# Design review: a minibinder against a YCII-related protein

The target was a YCII-related domain-containing protein from Bacteroidota. Its site combined a helical face, bearing both nonpolar and charged side chains, with an adjacent strand available for backbone pairing.

Target sequence: MKKLLIILLLFSGMLAQAQKEDREMTYKEGDVEFHMKMFYMLIFIRGDQSEEFSEKQLFDMQNEHLAHINEMAEAGAVLMAGPFGGDGEKRGILIFDVDTEAEVVEWMKGDPFIQNGRLTYEIHSWWTEKGKCLF

Starting binder, 90 residues: GRRWSIFFPFSFDGSDDPDLFLRYVKDPDDPDFDLTAIIRNDDGSMSEPKTYHFSDDDDELVKLATATLDGEDYYVLFDPKTKRLELEEI

Here is the predicted structure of the unmutated complex.
Amino acid sequence: MKKLLIILLLFSGMLAQAQKEDREMTYKEGDVEFHMKMFYMLIFIRGDQSEEFSEKQLFDMQNEHLAHINEMAEAGAVLMAGPFGGDGEKRGILIFDVDTEAEVVEWMKGDPFIQNGRLTYEIHSWWTEKGKCLF
Amino acid sequence: GRRWSIFFPFSFDGSDDPDLFLRYVKDPDDPDFDLTAIIRNDDGSMSEPKTYHFSDDDDELVKLATATLDGEDYYVLFDPKTKRLELEEI
């Protein structure tokens, strides 16, 4: 029991460091190289919106939310943002190119909707091929 | 450098129905950026996209839309220096 727990704790520590180092993978099939990279996908989720604000206050908070997303993009932390369609609880995504999930959490402290609870979020590891465009 | 792109829904009154979609695109080797705006028309349809090109020194505000907030009418302006929306009372 103690030996298995120690092994799991060591493995968890190795995974944390490997996760930082393992965000890129390259492999070959014949003469073709495939370059894969892991990003953090943050999903915005509707939070408690019961507090009443004026329409101008909501405009100003949404403007500050946008400004913070642009700040993260200018810093190279966020590469892509987009809304989900419809009116569900999941509102949109951010794609982060940072070394750790903890860095995502640190960045998100600057979001006014996270600070006041009108949004919350979840973070997912998301692998994709580098350089591929939808069009 | 790494290209980035932000597609952002903006609801002037804070409802779930966006009045404006903004697309920001930046190439790291280009000091300029593009803004694409898509605006909700009075009939509820979305406009054709309009793309604005800004140099890094542009400071002239661009009128994107009008809005009525808390009973007051505003121009909704884009500030290329801050990449924020500003309200100007009509």
């Amino acid at each position: 029991m103690k030996k298995l727990l120690i092994i799991l704790l060591l493995f968890s520590g190795m995974l944390a460091q490997a996760q930082k180092e393992d965000r890129e993978m390259t492999y070959k099939e014949g003469d073709v190289e495939f370059h894969m990279k892991m990003f953090y996908m943050l999903i915005f989720i509707r939070g408690d919106q019961s507090e009443e604000f004026s329409e101008k206050q909501l405009f100003d908070m949404q403007n500050e939310h946008l400004a913070h997303i642009n700040e993260m993009a200018e810093a190279g932390a966020v590469l892509m943002a987009g809304p989900f369609g419809g009116d569900g609880e999941k509102r949109g995504i951010l794609i982060f190119d940072v070394d750790t999930e903890a860095e995502v959490v640190e960045w998100m402290k600057g979001d006014p909707f996270i600070q006041n609870g009108r949004l919350t979020y979840e973070i997912h590891s998301w692998w994709t091929e580098k350089g591929k465009c939808l069009f | 450098g790494r290209r980035w792109s932000i597609f952002f829904p903006f609801s002037f009154d804070g409802s779930d129905d966006p009045d404006l979609f903004l697309r920001y695109v930046k190439d790291p080797d280009d000091p300029d950026f593009d803004l694409t705006a898509i605006i909700r028309n009075d009939d509820g349809s979305m406009s054709e996209p309009k793309t604005y090109h800004f140099s890094d020194d542009d400071d002239e505000l661009v009128k994107l839309a009008t809005a009525t907030l808390d009973g007051e009418d505003y121009y909704v302006l884009f500030d290329p220096k801050t990449k924020r929306l500003e309200l100007e009372e009509i």

All structures and binding effects described here were computed, and none was measured. Each mutant was made from the running best, initially the starting binder, and compared with it. Substitutions always refer to the binder.

## 1. F7->L

F7, in the binder's first strand, formed a backbone hydrogen bond with target A81 and lay against target P83. Predicted affinity was essentially unchanged with leucine. L7 kept both interactions, suggesting that neither needed an aromatic ring. The substitution was not kept.

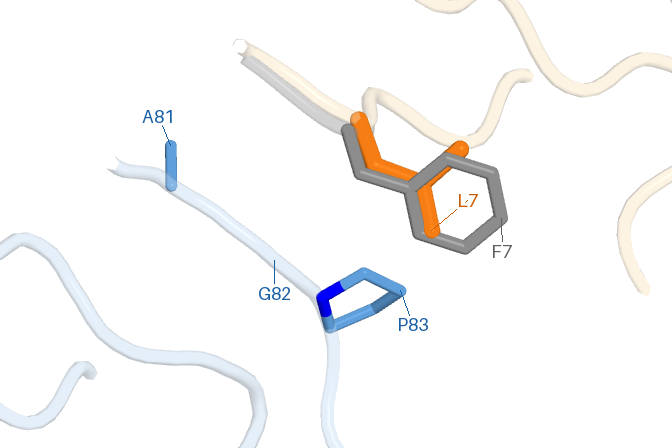
F7->L beside target A81, G82 and P83, with the old side chain in gray, the new one in orange and target residues in blue. Each close-up shows one of several predicted models, with close polar atoms joined by dashes; the discussion ignores those that don't recur across predictions.

## 2. S11->P + L69->S

The backbone of binder loop residue S11 hydrogen-bonded to target Q62, while L69, in the fifth strand, rested on target E55 and F59. The mutant underperformed in silico and was dropped. P11 touched target Q62, whose hydrogen bond passed to the backbone of binder P9, and S69 hydrogen-bonded to target E55 but left F59. Lost nonpolar contact or proline's backbone constraint could have been responsible.

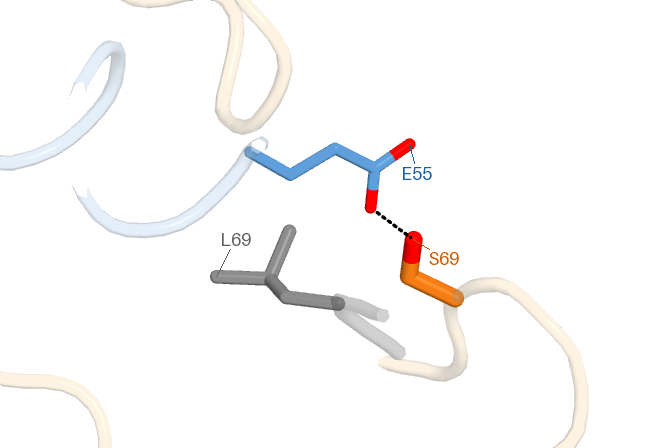
L69->S near target E55, with the old binder laid onto the new pose.

## 3. F7->Y

Tyrosine added a hydroxyl to F7, the binder residue next to target A81 and P83. The prediction came out about level, leaving the running best in place. Y7 made the same contacts, and its hydroxyl apparently found no partner.

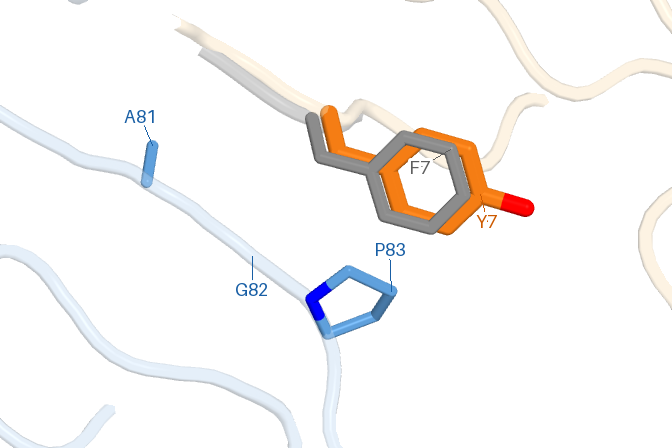
F7->Y with target A81, G82 and P83.

## 4. S5->I + L64->I

Binder S5 paired through its backbone with target L79 and A81, whereas L64, in the fifth strand, had no consistent target contact. Predicted affinity increased, and this mutant became the running best.

I5 retained the pairing and I64 stayed off the interface. Elsewhere, binder I6 traded target A73 for N70, binder D16 approached target D87, and binder D13 drew back from the similarly charged target E55. The contacts offered no clear explanation. Beta-branched isoleucine may have steadied the binder's strands, but neither substitution could be credited alone.

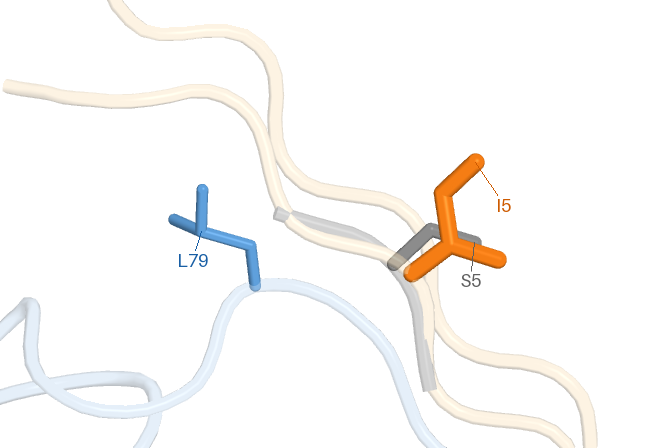
S5->I beside target L79.

## 5. F10->Q

F10, at the end of the binder's first strand, sat among target F59, Q62, N63 and L66. With glutamine, predicted affinity decreased sharply. Q10 held no lasting contact, the binder shifted on the target, and binder R2 and W4 lost their packing against target L79. The ring probably anchored the binder on the helix in a way that a flexible polar amide could not. F10 was retained.

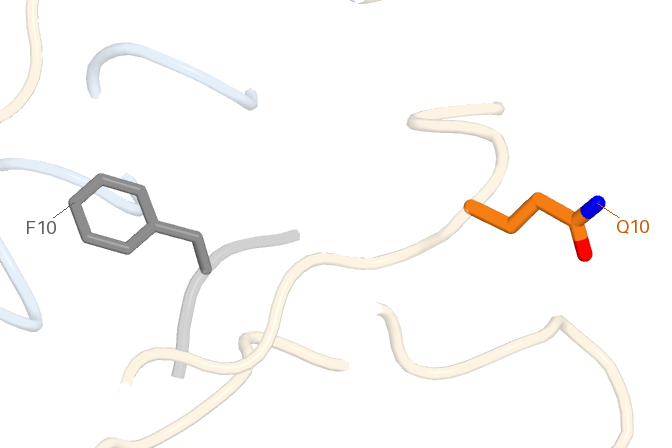
F10->Q, with the old binder laid onto the new pose and no target residue close enough to be drawn.

## 6. W4->G

Binder W4 covered target A73, E74 and L79 from the start of the first strand. Glycine was predicted to destabilize the complex and was not adopted. G4 only grazed target L79, and binder I6 and F8 also lost some packing. A new salt bridge from binder K26 to target E74 evidently did not compensate. Removing the indole likely cost both buried surface and strand rigidity.

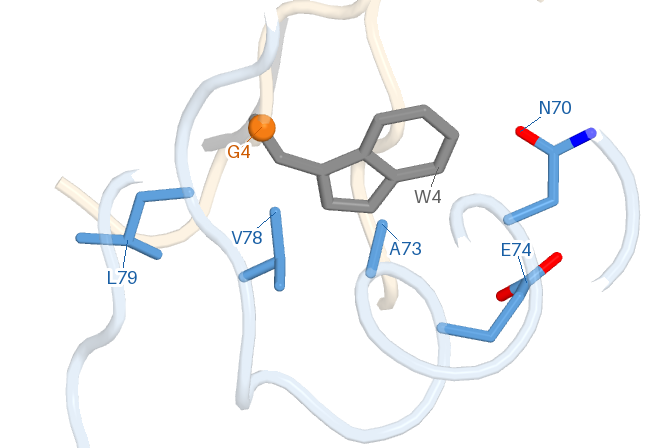
W4->G among target N70, A73, E74, V78 and L79.

## 7. F12->I + L87->M

Binder loop residue F12 touched target F59, and L87, in the seventh strand, touched target K56 and F59. The pair came out far behind in the prediction and was discarded. Both new residues kept those partners, although binder F8 lost target Q62 and binder F10 lost target L66. Altered shapes around target F59 may have unsettled the neighboring rings, but the contacts did not explain so large a drop.

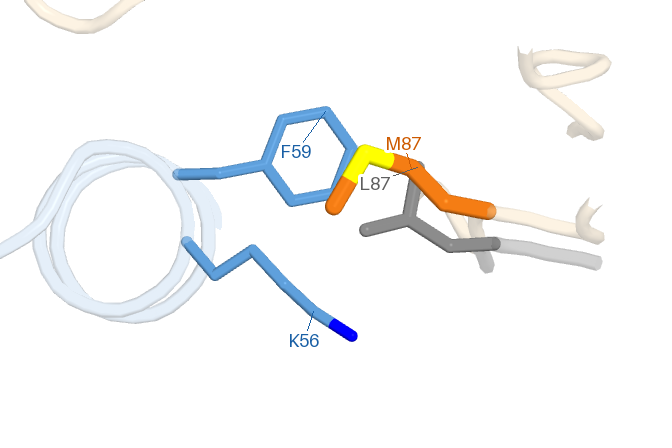
L87->M against target K56 and F59.

## 8. R3->L + F7->T

Binder R3, in a loop, only brushed target L79, while F7 adjoined target A81 and P83. By the model, the mutant was about as likely to bind as the running best, which stayed. L3 remained marginal and T7 preserved the pairing and packing, again suggesting that position 7 contributed mainly its backbone.

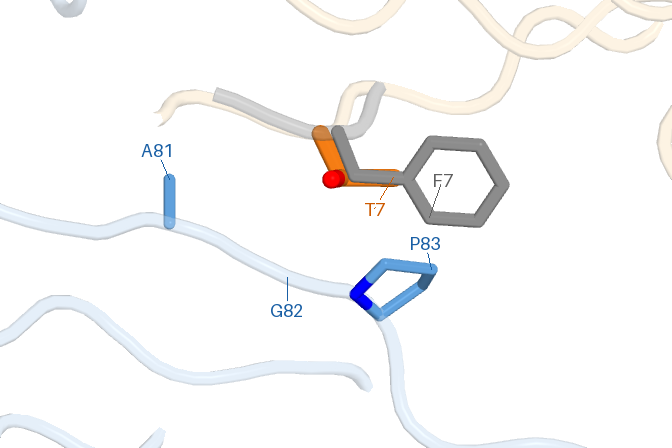
F7->T alongside target A81, G82 and P83.

## 9. I5->V + L69->K

Binder I5 paired with target L79 and A81, and L69 leaned on target E55 and F59. Predicted affinity decreased, so neither substitution went forward. V5 kept the backbone bonds, while K69 formed a salt bridge with target E55 and gave up F59. As with serine, a polar interaction may have been a poor exchange for leucine's packing, though neither substitution at position 69 was tested alone.

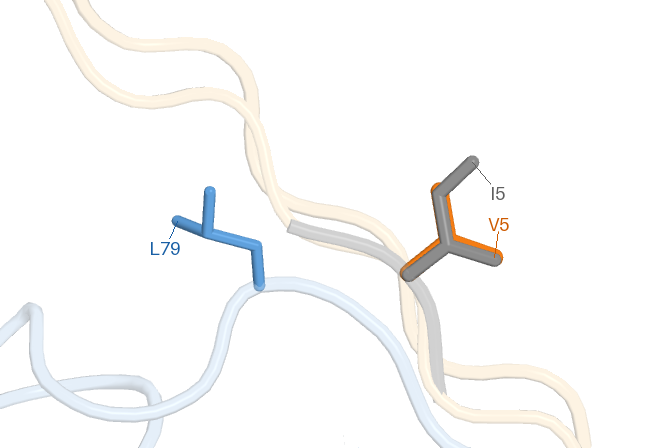
I5->V next to target L79.

## 10. I5->L

Leucine replaced binder I5, whose backbone bonded to target L79 and A81. The mutant performed about equally in silico, and I5 stayed. The contacts were unchanged, so beta-branching at this position appeared unnecessary.

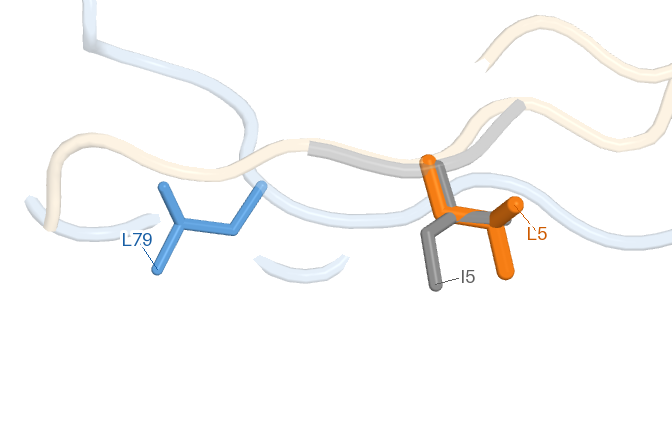
I5->L next to target L79.

## 11. R2->S + D13->H

Binder R2 formed a salt bridge with target D97, hydrogen-bonded to the backbone of target G76 and lay against target L79. D13, in another binder loop, scarcely reached target E55. The model rated the mutant less likely to bind, and it was set aside. S2 kept only a faint contact with target L79, while H13 hydrogen-bonded to target E55. Losing the arginine's interactions plausibly outweighed that gain, although the two effects were not separated.

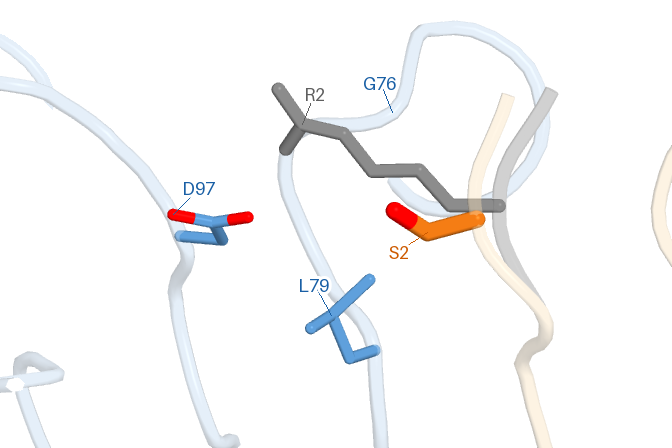
R2->S with target G76, L79 and D97.

## 12. F8->A + P9->F

In the binder's first strand, F8 nestled against target Q62, H65, L66 and I69, and P9 met target P83. This combination underperformed in silico and was not kept. A8 reached only target L66, and F9 gained no partner beyond target P83. The space vacated on the helix was a likely cause, but replacing the proline may also have mattered.

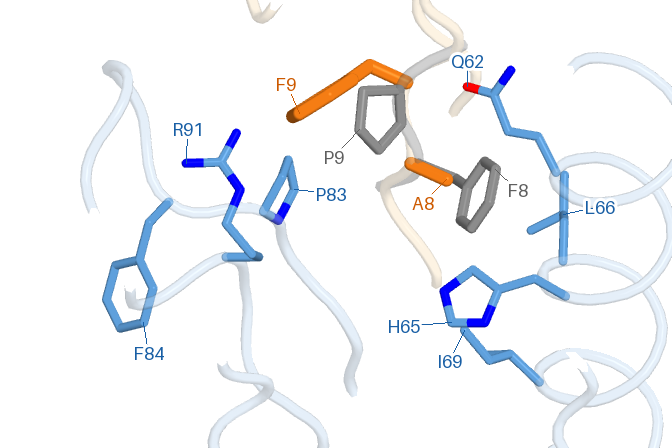
F8->A + P9->F among target Q62, H65, L66, I69, P83, F84 and R91.

## 13. F8->H + L87->E

Binder F8 spanned the target helix from Q62 to I69, and L87 contacted target K56 and F59. Together the substitutions were predicted to destabilize the complex, and the running best stood. H8 hydrogen-bonded to target H65 and kept L66, but lost Q62 and I69. E87 retained its packing and formed a salt bridge with target K56, while lying near the like-charged target D60. Repulsion and the cost of burying polar groups may have exceeded the value of the new bonds.

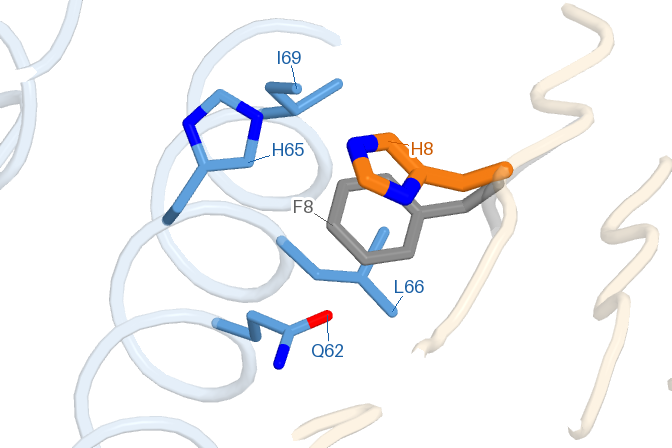
F8->H facing target Q62, H65, L66 and I69.

## 14. L87->I

Binder L87, against target K56 and F59, was exchanged for its isomer. Predicted affinity held steady, and leucine was retained. I87 touched the same residues. This tolerance hinted that F12->I contributed to the loss in mutant 7, without clearing methionine.

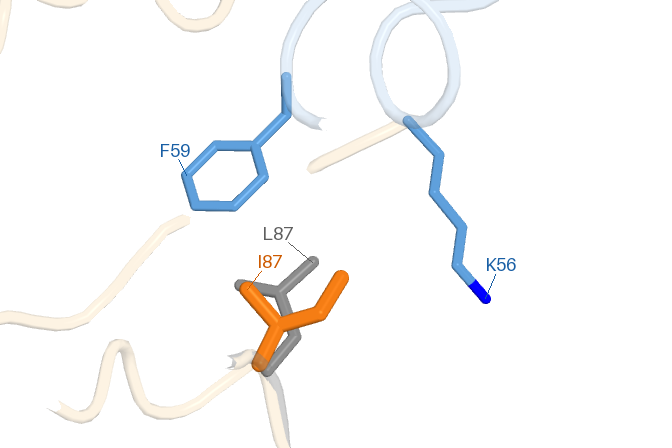
L87->I against target K56 and F59.

## 15. F8->L

Leucine replaced the binder ring that touched target Q62, H65, L66 and I69. The mutant came out behind in the prediction and was dropped. L8 still reached target L66 and I69, but not Q62 or H65. This single substitution suggested that hydrophobicity was insufficient without phenylalanine's size and flat face, consistent with the alanine and histidine mutants.

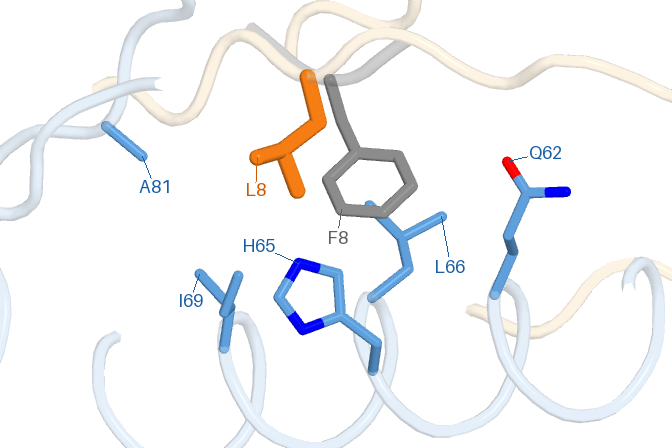
F8->L among target Q62, H65, L66, I69 and A81.

## 16. F7->I

Isoleucine took the place of binder F7 beside target A81 and P83. The model saw no appreciable difference, and F7 remained. I7 preserved both contacts, as leucine, tyrosine and threonine had, supporting a role largely independent of the side chain.

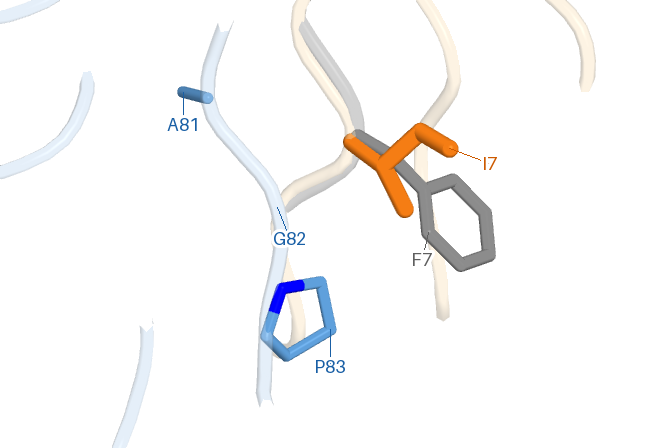
F7->I beside target A81, G82 and P83.

## 17. L85->F

L85, in the binder's seventh strand, pressed against target F59 and hydrogen-bonded through its backbone to target N63. Phenylalanine decreased predicted affinity and was not carried forward. F85 maintained both interactions, but binder K83 lost its backbone hydrogen bond to target N70, and binder D13 moved toward the like-charged target E55. The bulkier ring may have nudged the surrounding interface out of place.

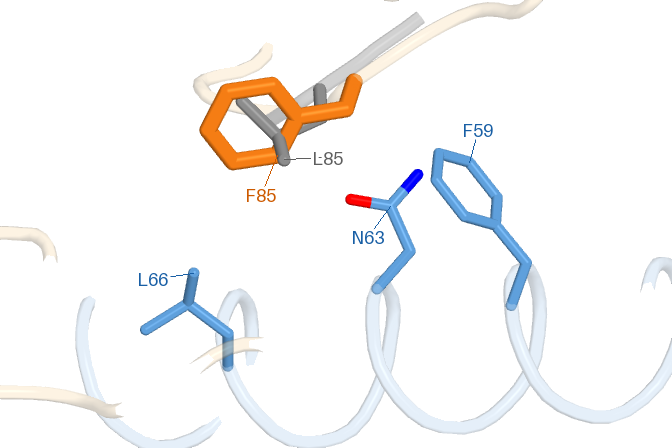
L85->F near target F59, N63 and L66.

## 18. Y24->I

Y24, in the binder's second strand, lay against target L66 and N70. The isoleucine mutant outperformed the running best in silico and replaced it. I24 made only glancing contact with target N70, so direct contacts did not account for the gain. Isoleucine may have favored the strand conformation or relieved crowding beside the helix.

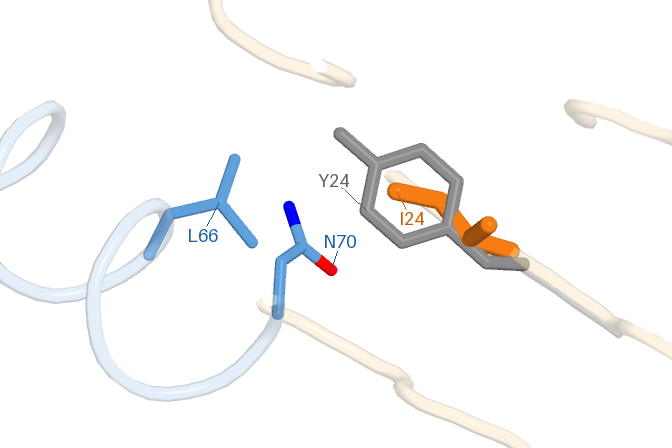
Y24->I near target L66 and N70.

## The overall best design

Mutant 18 was the overall best, carrying S5->I + Y24->I + L64->I. It came out far ahead of the starting binder in the prediction, and its interface was modelled with confidence.

Final sequence: GRRWIIFFPFSFDGSDDPDLFLRIVKDPDDPDFDLTAIIRNDDGSMSEPKTYHFSDDDDELVKIATATLDGEDYYVLFDPKTKRLELEEI

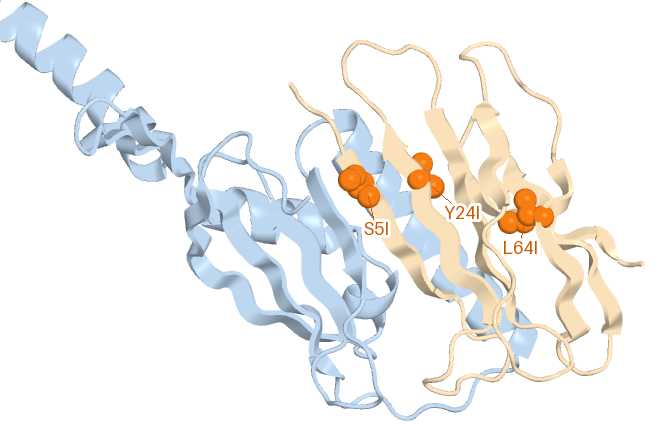
The whole final complex, with the target in pale blue, the binder in pale orange and side chains that differ from the start as orange spheres.

## What this target wants from a binder

The predictions favored a binder strand that paired with target L79 and A81 through positions 5 and 7 and presented large aromatic side chains to the helix. Single substitutions supported tryptophan at binder position 4 and phenylalanine at 8 and especially 10. Position 7 accepted aromatic residues, aliphatic residues and threonine, and position 5 took isoleucine or leucine.

Around target F59, the model preferred a nonpolar cluster of binder F10, F12, L69, L85 and leucine or isoleucine at 87, although the evidence for F12 and L69 came only from paired substitutions. Salt bridges joined binder D16 to target R46 and R91, binder K83 to target E74, and binder R84 to target E64, but their value was untested. The case for binder R2 was uncertain, since it was replaced only in a pair and was not among the final interface contacts.

The predictions argued against shrinking the aromatic anchors, enlarging binder position 85 to phenylalanine, or exchanging nonpolar packing for a hydrogen bond or salt bridge. The predicted gains came with the anchors intact and isoleucine placed at strand positions whose side chains made little or no contact with the target.